How does a binder grip a surface where aromatic rings, aliphatic side chains and charged groups lie side by side? It has to cover the greasy parts without leaving polar atoms buried and unpaired. That is the problem posed here by a peptidoglycan-binding domain-containing protein from Streptomyces.

Target: MRPGDRGPQVAELQNRLREIGRWLYSGPSDGDYTDRVAYSVAYYQSYMGVHGDPTGVYGPNTRKLLEAQTSGRDRDHGRGHGRGHR

Starting minibinder, 92 residues: PNREFLRVLTSGENPEIRRLVARLSPEMKRRIARIKRLAARVEAAGGRDEALEDRLDDMIDDLSPDLPASHPRLHKLVVRKALAAVAAARAQ

Predicted structure:
Amino acid sequence: MRPGDRGPQVAELQNRLREIGRWLYSGPSDGDYTDRVAYSVAYYQSYMGVHGDPTGVYGPNTRKLLEAQTSGRDRDHGRGHGRGHR
Amino acid sequence: PNREFLRVLTSGENPEIRRLVARLSPEMKRRIARIKRLAARVEAAGGRDEALEDRLDDMIDDLSPDLPASHPRLHKLVVRKALAAVAAARAQ
Repeated sequence: MRPGDRGPQVAELQNRLREIGRWLYSGPSDGDYTDRVAYSVAYYQSYMGVHGDPTGVYGPNTRKLLEAQTSGRDRDHGRGHGRGHR
Repeated sequence: PNREFLRVLTSGENPEIRRLVARLSPEMKRRIARIKRLAARVEAAGGRDEALEDRLDDMIDDLSPDLPASHPRLHKLVVRKALAAVAAARAQ
């Protein structure tokens, strides 16, 4: 996946990047592979030492490592229901 | 990964992380100590105090952005170890 792509797989990527940490990605999981998303992917690749994928492109090598480290669960930041730990 | 980040940062298991933590400012050390004490209270409550757990997560979330700006090597070491531990737990 790369800048300009859209869809549920991009939303999953955005969820996983946010799951890594707010320092990496704090934007929406709207399914839009923006330059912001590309920046976060490039930063993750450099930070973790991922090789084999173009910088800022979510390829098979980046996907393999990110999926190993994350669940992909959509985290609801706007929930004040007293169940924010599920 | 927030809880694992904190555990790795505060456990003292890694000598390099321990040395880098020792070099933090007194303000940062006090901040980490407060978070660690809150985490101990959360553990003692056994999941029965949701407000306390939310506060712990908020404090860790606030710490995480500040650390890469001022202490990038420490942040990188802690994050990489925490994420490796999460990945290992998921593989089991």

All structures and changes in binding described here are computed, not measured. Each candidate mutates the incumbent, the best design so far. Mutated residues are always the binder's, and the partners they touch are the target's.

## Candidate 1

In helix 5, His75 and Val79 lie against Trp23, and both join Arg80 in contacting Tyr47. What follows from His75 to Leu, Val79 to Ile and Arg80 to Val?

Prediction: Computed binding goes down, and no reliable pose emerges. One plausible cost is that Leu and Val cannot make the side-chain hydrogen bonds that His75 and Arg80 offer Tyr47.

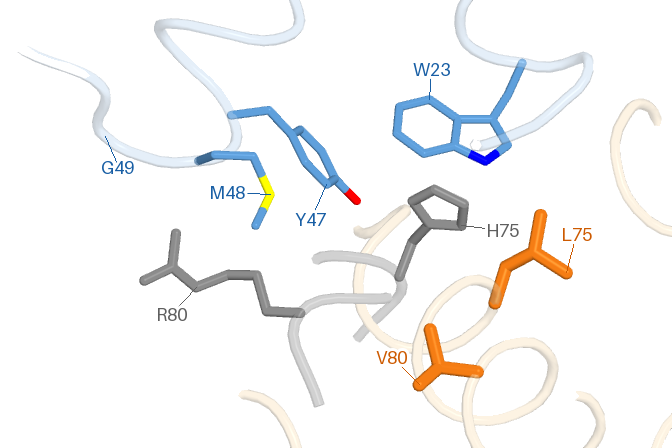
Arg80 to Val and His75 to Leu, overlaid on the earlier pose near Trp23, Tyr47 and Met48, with old side chains gray, new ones orange and target residues blue. These views use one predicted model apiece and draw its polar contacts as dashes; only those that persist from model to model count as bonds in the text.

## Candidate 2

Pro1, in a loop, touches Glu19; in helix 4, Asp61 touches Arg22 and Asp54 has no steady partner. How do Pro1 to Phe, Asp54 to Glu and Asp61 to Glu fare?

Prediction: The calculation disfavors them. The binder's placement is too uncertain to show why.

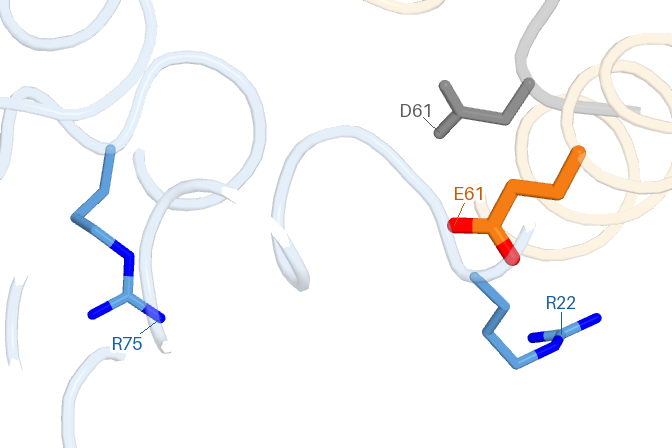
Asp61 to Glu beside target Arg22 and Arg75.

## Candidate 3

Glu53 and Asp62 in helix 4 make no lasting target contact. Do Glu53 to Asp and Asp62 to Ser matter?

Prediction: Computed binding is essentially unchanged, probably because neither replacement engages the target. The starting design stays.

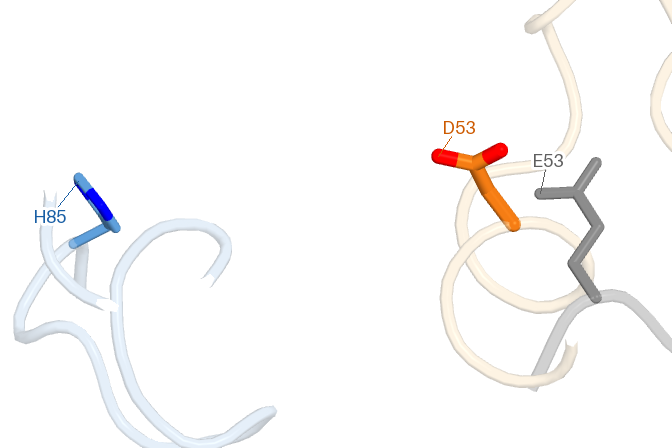
Glu53 to Asp, with target His85.

## Candidate 4

Pro1 rests on Glu19, Pro68 (helix 4) on Trp23, and Lys76 (helix 5) on Tyr47. What about Pro1 to Arg, Pro68 to His and Lys76 to Ile?

Prediction: Predicted affinity rises, making this the incumbent. Arg1 forms a salt bridge with Glu19 and hydrogen-bonds to its backbone. His68 retains Trp23 and adds packing and a hydrogen bond with Tyr43, while Ile76 preserves the Tyr47 contacts. The new polar pairings may explain the gain, though no mutation is tested alone.

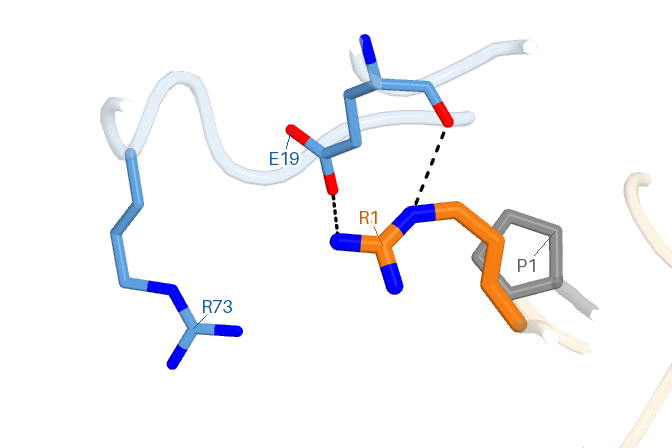
Pro1 to Arg near target Glu19 and Arg73.

## Candidate 5

Arg1 pairs with Glu19, Asp57 (helix 4) pairs with target Arg79, and His75 engages Trp23 and Tyr47. What happens with Arg1 to Glu, Asp57 to Asn and His75 to Phe?

Prediction: Predicted binding is much weaker, with no trustworthy pose. Likely costs include removing both salt bridges and the histidine's capacity to hydrogen-bond.

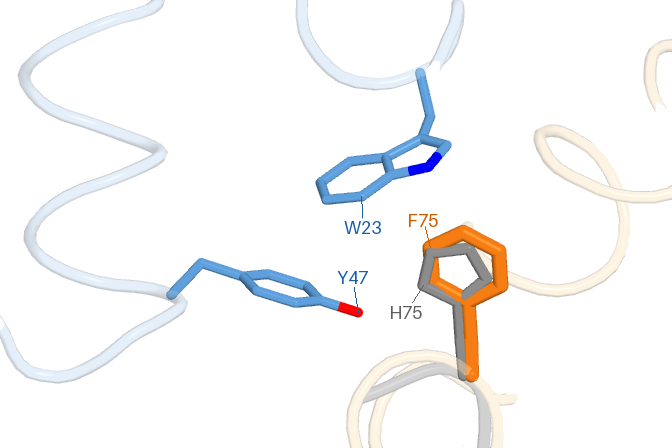
His75 to Phe, overlaid on the earlier pose by target Trp23 and Tyr47.

## Candidate 6

Given the same salt bridges to Glu19 and Arg79, what do Arg1 to Asn and Asp57 to Trp do?

Prediction: They are expected to hurt greatly. The pose is unresolved, but neutral side chains cannot sustain those charge pairs, which may contribute.

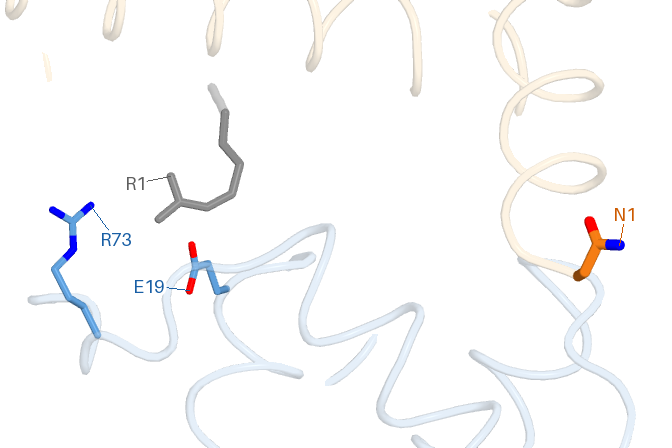
Arg1 to Asn, overlaid on the earlier pose near target Glu19 and Arg73.

## Candidate 7

His68 meets Trp23 and Tyr43, while Arg80 touches Met48 and bonds to the Tyr47 backbone. Would His68 to Ile and Arg80 to Tyr suit this patch?

Prediction: Computed binding drops sharply, and the binder cannot be placed with confidence. Perhaps the patch needs well-positioned hydrogen bonds as well as nonpolar cover.

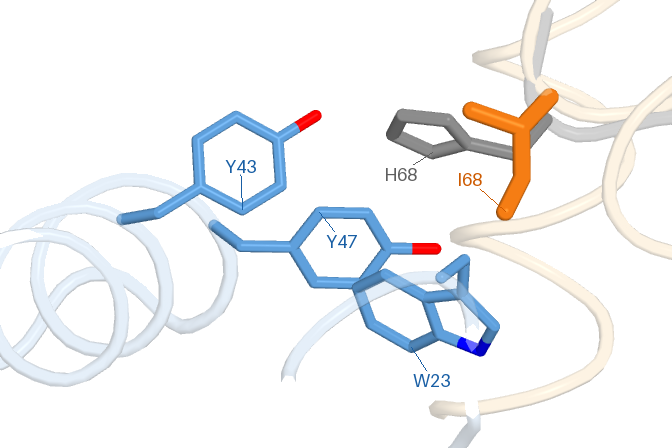
His68 to Ile, overlaid on the earlier pose among target Trp23, Tyr43 and Tyr47.

## Candidate 8

Arg1 holds Glu19, and Asp54 only grazes target Arg79. What comes of Arg1 to Phe and Asp54 to Leu?

Prediction: The pair is strongly disfavored by the calculation, leaving no dependable pose. Losing the Glu19 charge pair is a possible cause.

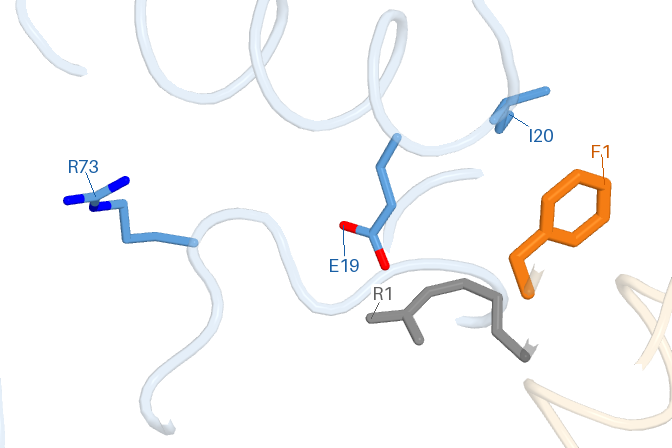
Arg1 to Phe near target Glu19, Ile20 and Arg73.

## Candidate 9

Pro65 in helix 4 just brushes Arg22 and Trp23. Does Pro65 to Thr make a difference?

Prediction: Predicted affinity rises steeply, and Thr65 is carried forward. Its own contacts remain faint, but binder Asp61 gains a salt bridge with Arg22 and a hydrogen bond to its backbone. Bonds from the backbones of binder Asp61 and His75 to Arg22 and Tyr47, respectively, disappear. Proline constrains a helix, so replacing it may let neighbors settle better.

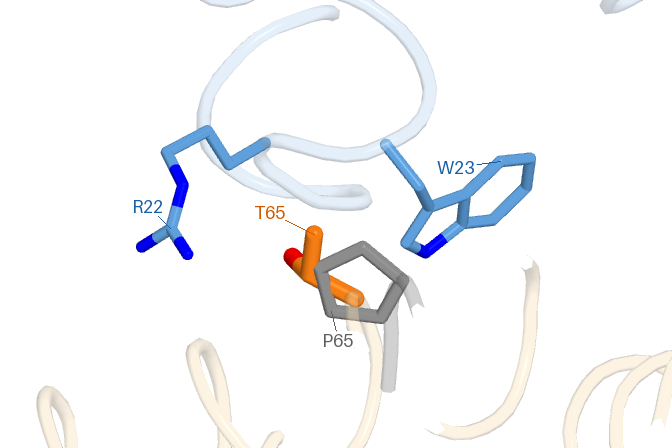
Pro65 to Thr beside target Arg22 and Trp23.

## Candidate 10

Arg90 in helix 5 leans on Thr70 and hydrogen-bonds to the backbones of Ala68 and Thr70. What does Arg90 to Asn change?

Prediction: Predicted binding holds about level, and the incumbent stays. Asn90 keeps only the Ala68 bond, suggesting that the Thr70 contacts are dispensable here.

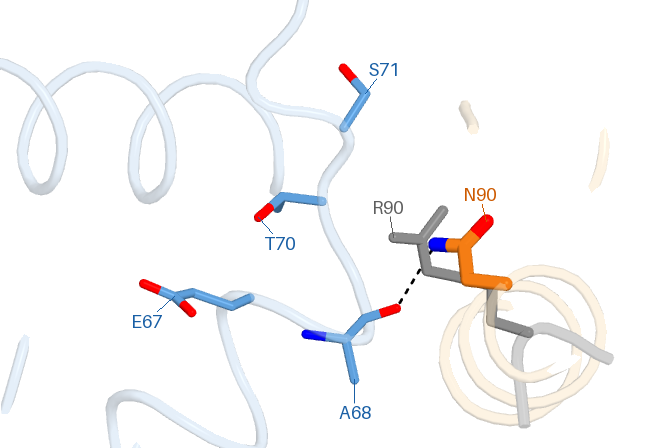
Arg90 to Asn near target Ala68 and Thr70.

## Candidate 11

Arg1 now simply rests on Glu19, Ile76 contacts Tyr47, and Leu83 (helix 5) nestles among Ile20, Met48 and Gln69. How do Arg1 to Lys, Ile76 to Phe and Leu83 to Met compare?

Prediction: Computed binding goes far down. Lys1 reaches Ile20 and the Glu19 backbone, and Phe76 retains Tyr47. However, Met83 loses Ile20, and binder Asp61 loses its bond to the Arg22 backbone; either loss could matter.

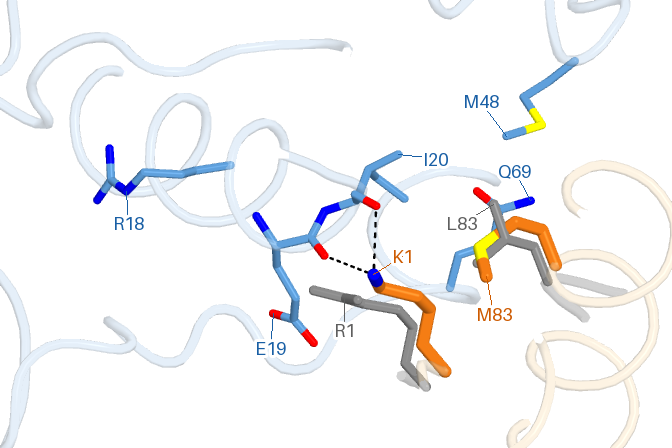
Leu83 to Met and Arg1 to Lys, with target Glu19, Ile20, Met48 and Gln69.

## Candidate 12

Asp61 grips Arg22, Arg80 bonds to the Tyr47 backbone, and Ala87 (helix 5) touches Ala68. What results from Asp61 to Glu, Arg80 to Asn and Ala87 to Gln?

Prediction: Predicted affinity falls heavily. Each replacement keeps its partner, yet the pose moves, the Arg22 salt bridge breaks and binder Val86 leaves Gln69. Side-chain length may matter even where the chemistry is similar.

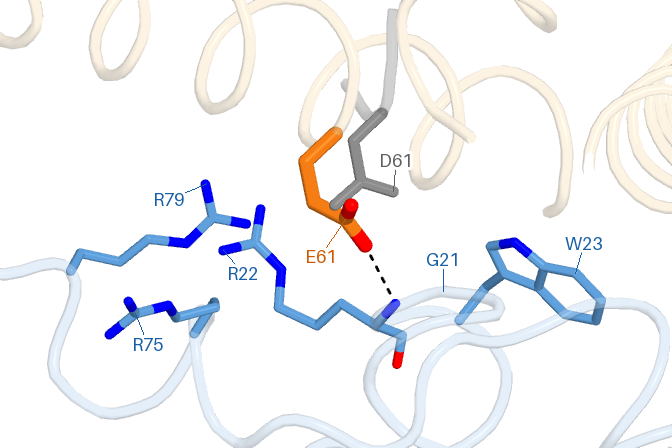
Asp61 to Glu near target Gly21, Arg22 and Trp23.

## Candidate 13

Asp61 pairs with Arg22, Val79 covers Trp23 and Tyr47, and Leu83 meets Ile20, Met48 and Gln69. What about Asp61 to Glu, Val79 to Leu and Leu83 to Ile?

Prediction: Predicted binding is far weaker, without a credible pose. Charge and greasiness are conserved, so shape is the likely problem.

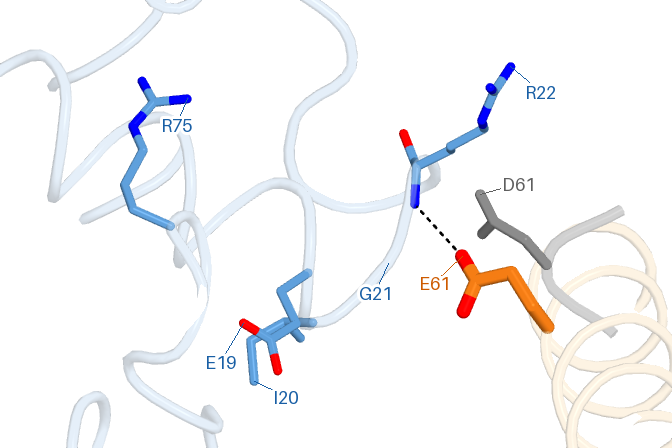
Asp61 to Glu, with target Glu19, Ile20 and Arg22.

## Candidate 14

Glu4 in helix 1 has no steady partner, and Asp57 now only skims target Arg75. What do Glu4 to Ala and Asp57 to Tyr bring?

Prediction: They are expected to help, and both enter the incumbent. The binder repositions, with Ala4 still unengaged and Tyr57 lightly touching Arg18 and Glu19. These sparse contacts do not explain the gain.

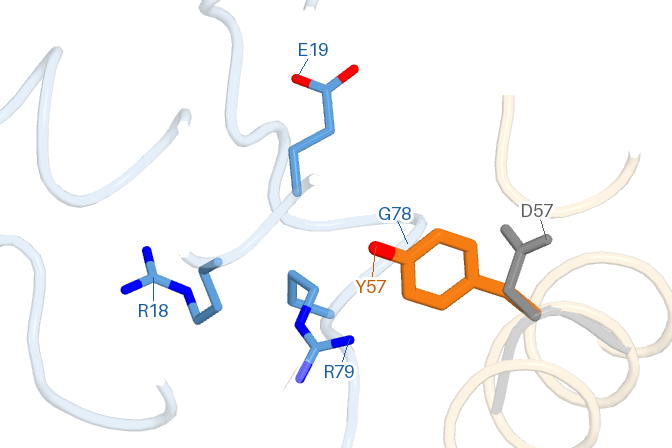
Asp57 to Tyr near target Arg18 and Glu19, with the old binder overlaid on the new pose.

## Candidate 15

Ser64 in helix 4 hydrogen-bonds to Trp23; Arg90 bonds to the Thr70 backbone, close to the like-charged Arg16. How do Ser64 to Lys and Arg90 to Lys fare?

Prediction: Computed binding declines. Binder Lys64 bonds to the Ile20 backbone but merely rests against Trp23. Lys90 adds contacts with Glu67 and Ala68 while staying near Arg16. Binder Thr65 and His68 lose packing against Arg22 and Tyr47, respectively, which with the lost Trp23 bond may outweigh the additions.

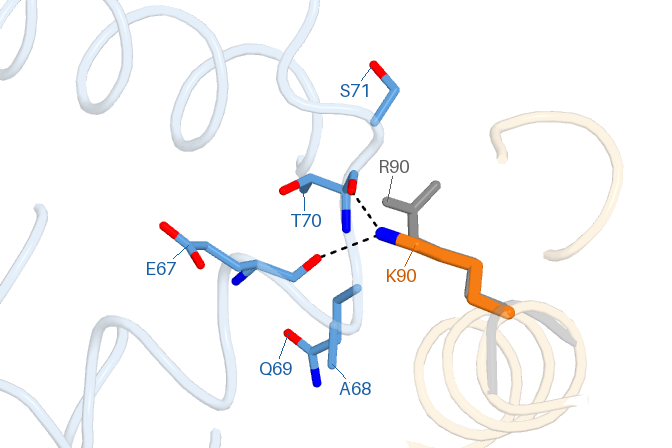
Arg90 to Lys beside target Glu67, Ala68 and Thr70.

## Candidate 16

In helix 4, Glu50 grazes His77 and Asp58 hydrogen-bonds to His81; in helix 5, Ala87 touches Ala68. What follows from Glu50 to His, Asp58 to Tyr and Ala87 to Tyr?

Prediction: The calculation strongly disfavors them. His50 has no stable contact, Tyr58 trades the His81 bond for packing, and Tyr87 spreads onto target Lys64 and Leu65. The pose changes, separating binder Leu83 from Ile20 and Val86 from Gln69, perhaps because the added bulk displaces helix 5.

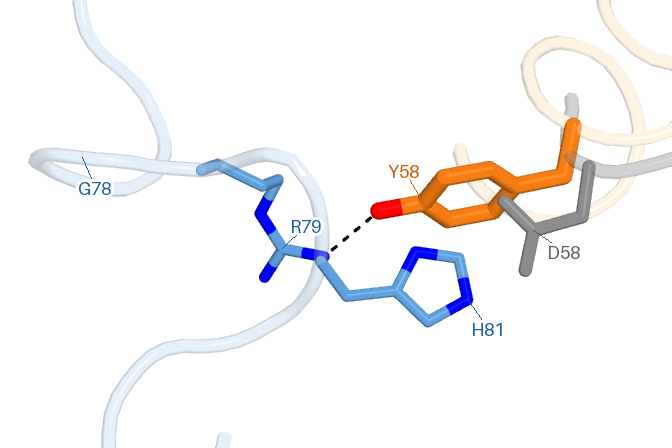
Asp58 to Tyr near target Arg79 and His81.

## Candidate 17

Asp54 is unengaged, Ile76 lies on Tyr47, and Leu83 contacts Ile20, Met48 and Gln69. What happens with Asp54 to Ala, Ile76 to Arg and Leu83 to His?

Prediction: Predicted affinity falls sharply. Ala54 stays unengaged, Arg76 adds hydrogen bonds to the Ser46 and Tyr47 backbones, and His83 bonds to Gln69. But His83 abandons Ile20, binder Ala87 leaves Ala68, and binder Arg1 nears the positive Arg73. The extra bonds apparently cannot offset lost packing and possible repulsion.

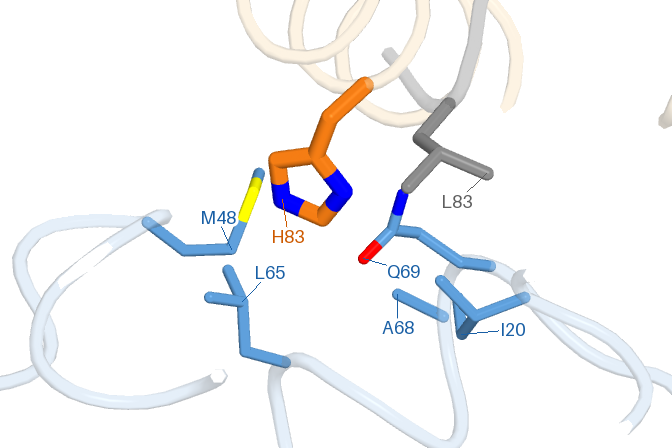
Leu83 to His among target Ile20, Met48, Leu65 and Gln69.

## Candidate 18

Arg80 hydrogen-bonds to the Tyr47 backbone and lies against Met48. What does Arg80 to Met do alone?

Prediction: Computed binding goes down greatly. Met80 keeps Met48 but loses the hydrogen bond, the binder shifts, and its His68 and His75 stop packing against Tyr47. The arginine probably helps hold the surrounding interface in register.

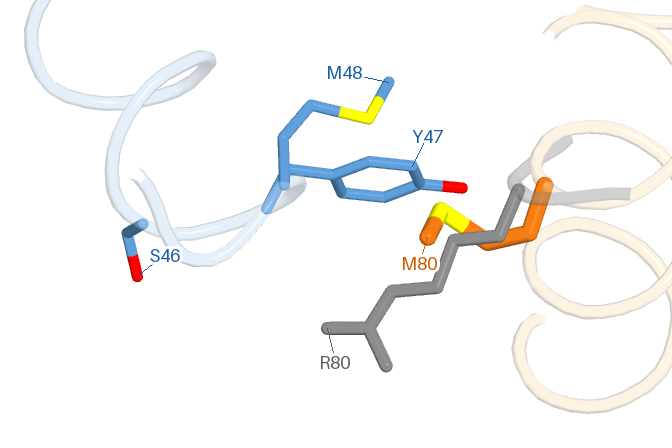
Arg80 to Met beside target Ser46, Tyr47 and Met48.

## What the target asks of a binder

The best design is candidate 14, with much stronger predicted binding than the start and a confidently modelled interface. It carries Pro1 to Arg, Glu4 to Ala, Asp57 to Tyr, Pro65 to Thr, Pro68 to His and Lys76 to Ile.

Final sequence: RNRAFLRVLTSGENPEIRRLVARLSPEMKRRIARIKRLAARVEAAGGRDEALEDRLYDMIDDLSTDLHASHPRLHILVVRKALAAVAAARAQ

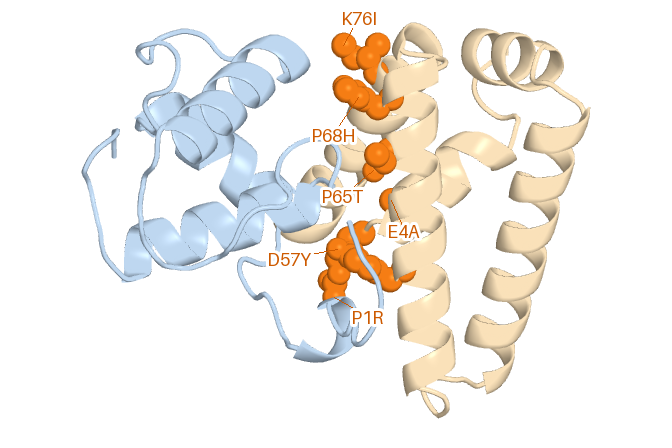
The final complex, with the target pale blue, the binder pale orange and side chains that differ from the start as orange spheres.

The predictions favor a binder whose helices 4 and 5 surround target Trp23, Tyr43 and Tyr47 with both packing and hydrogen bonds. Binder Val79 and Ile76 supply aliphatic cover, His68 and His75 supply polar rings, and Ser64 bonds to Trp23. Nearby, the predictions favor a short acid at binder position 61 facing Arg22, leucine at 83 reaching Ile20, and a small residue at 87 against Ala68.

Most of these preferences are inferred from grouped mutations. The clearest isolated ones are threonine over proline at 65 and hydrogen-bonding arginine over methionine at 80, while position 90 tolerates asparagine. The calculations disfavor combinations that strip hydrogen bonds from the aromatic patch, reshape position 83 or enlarge position 87, even when new contacts appear elsewhere.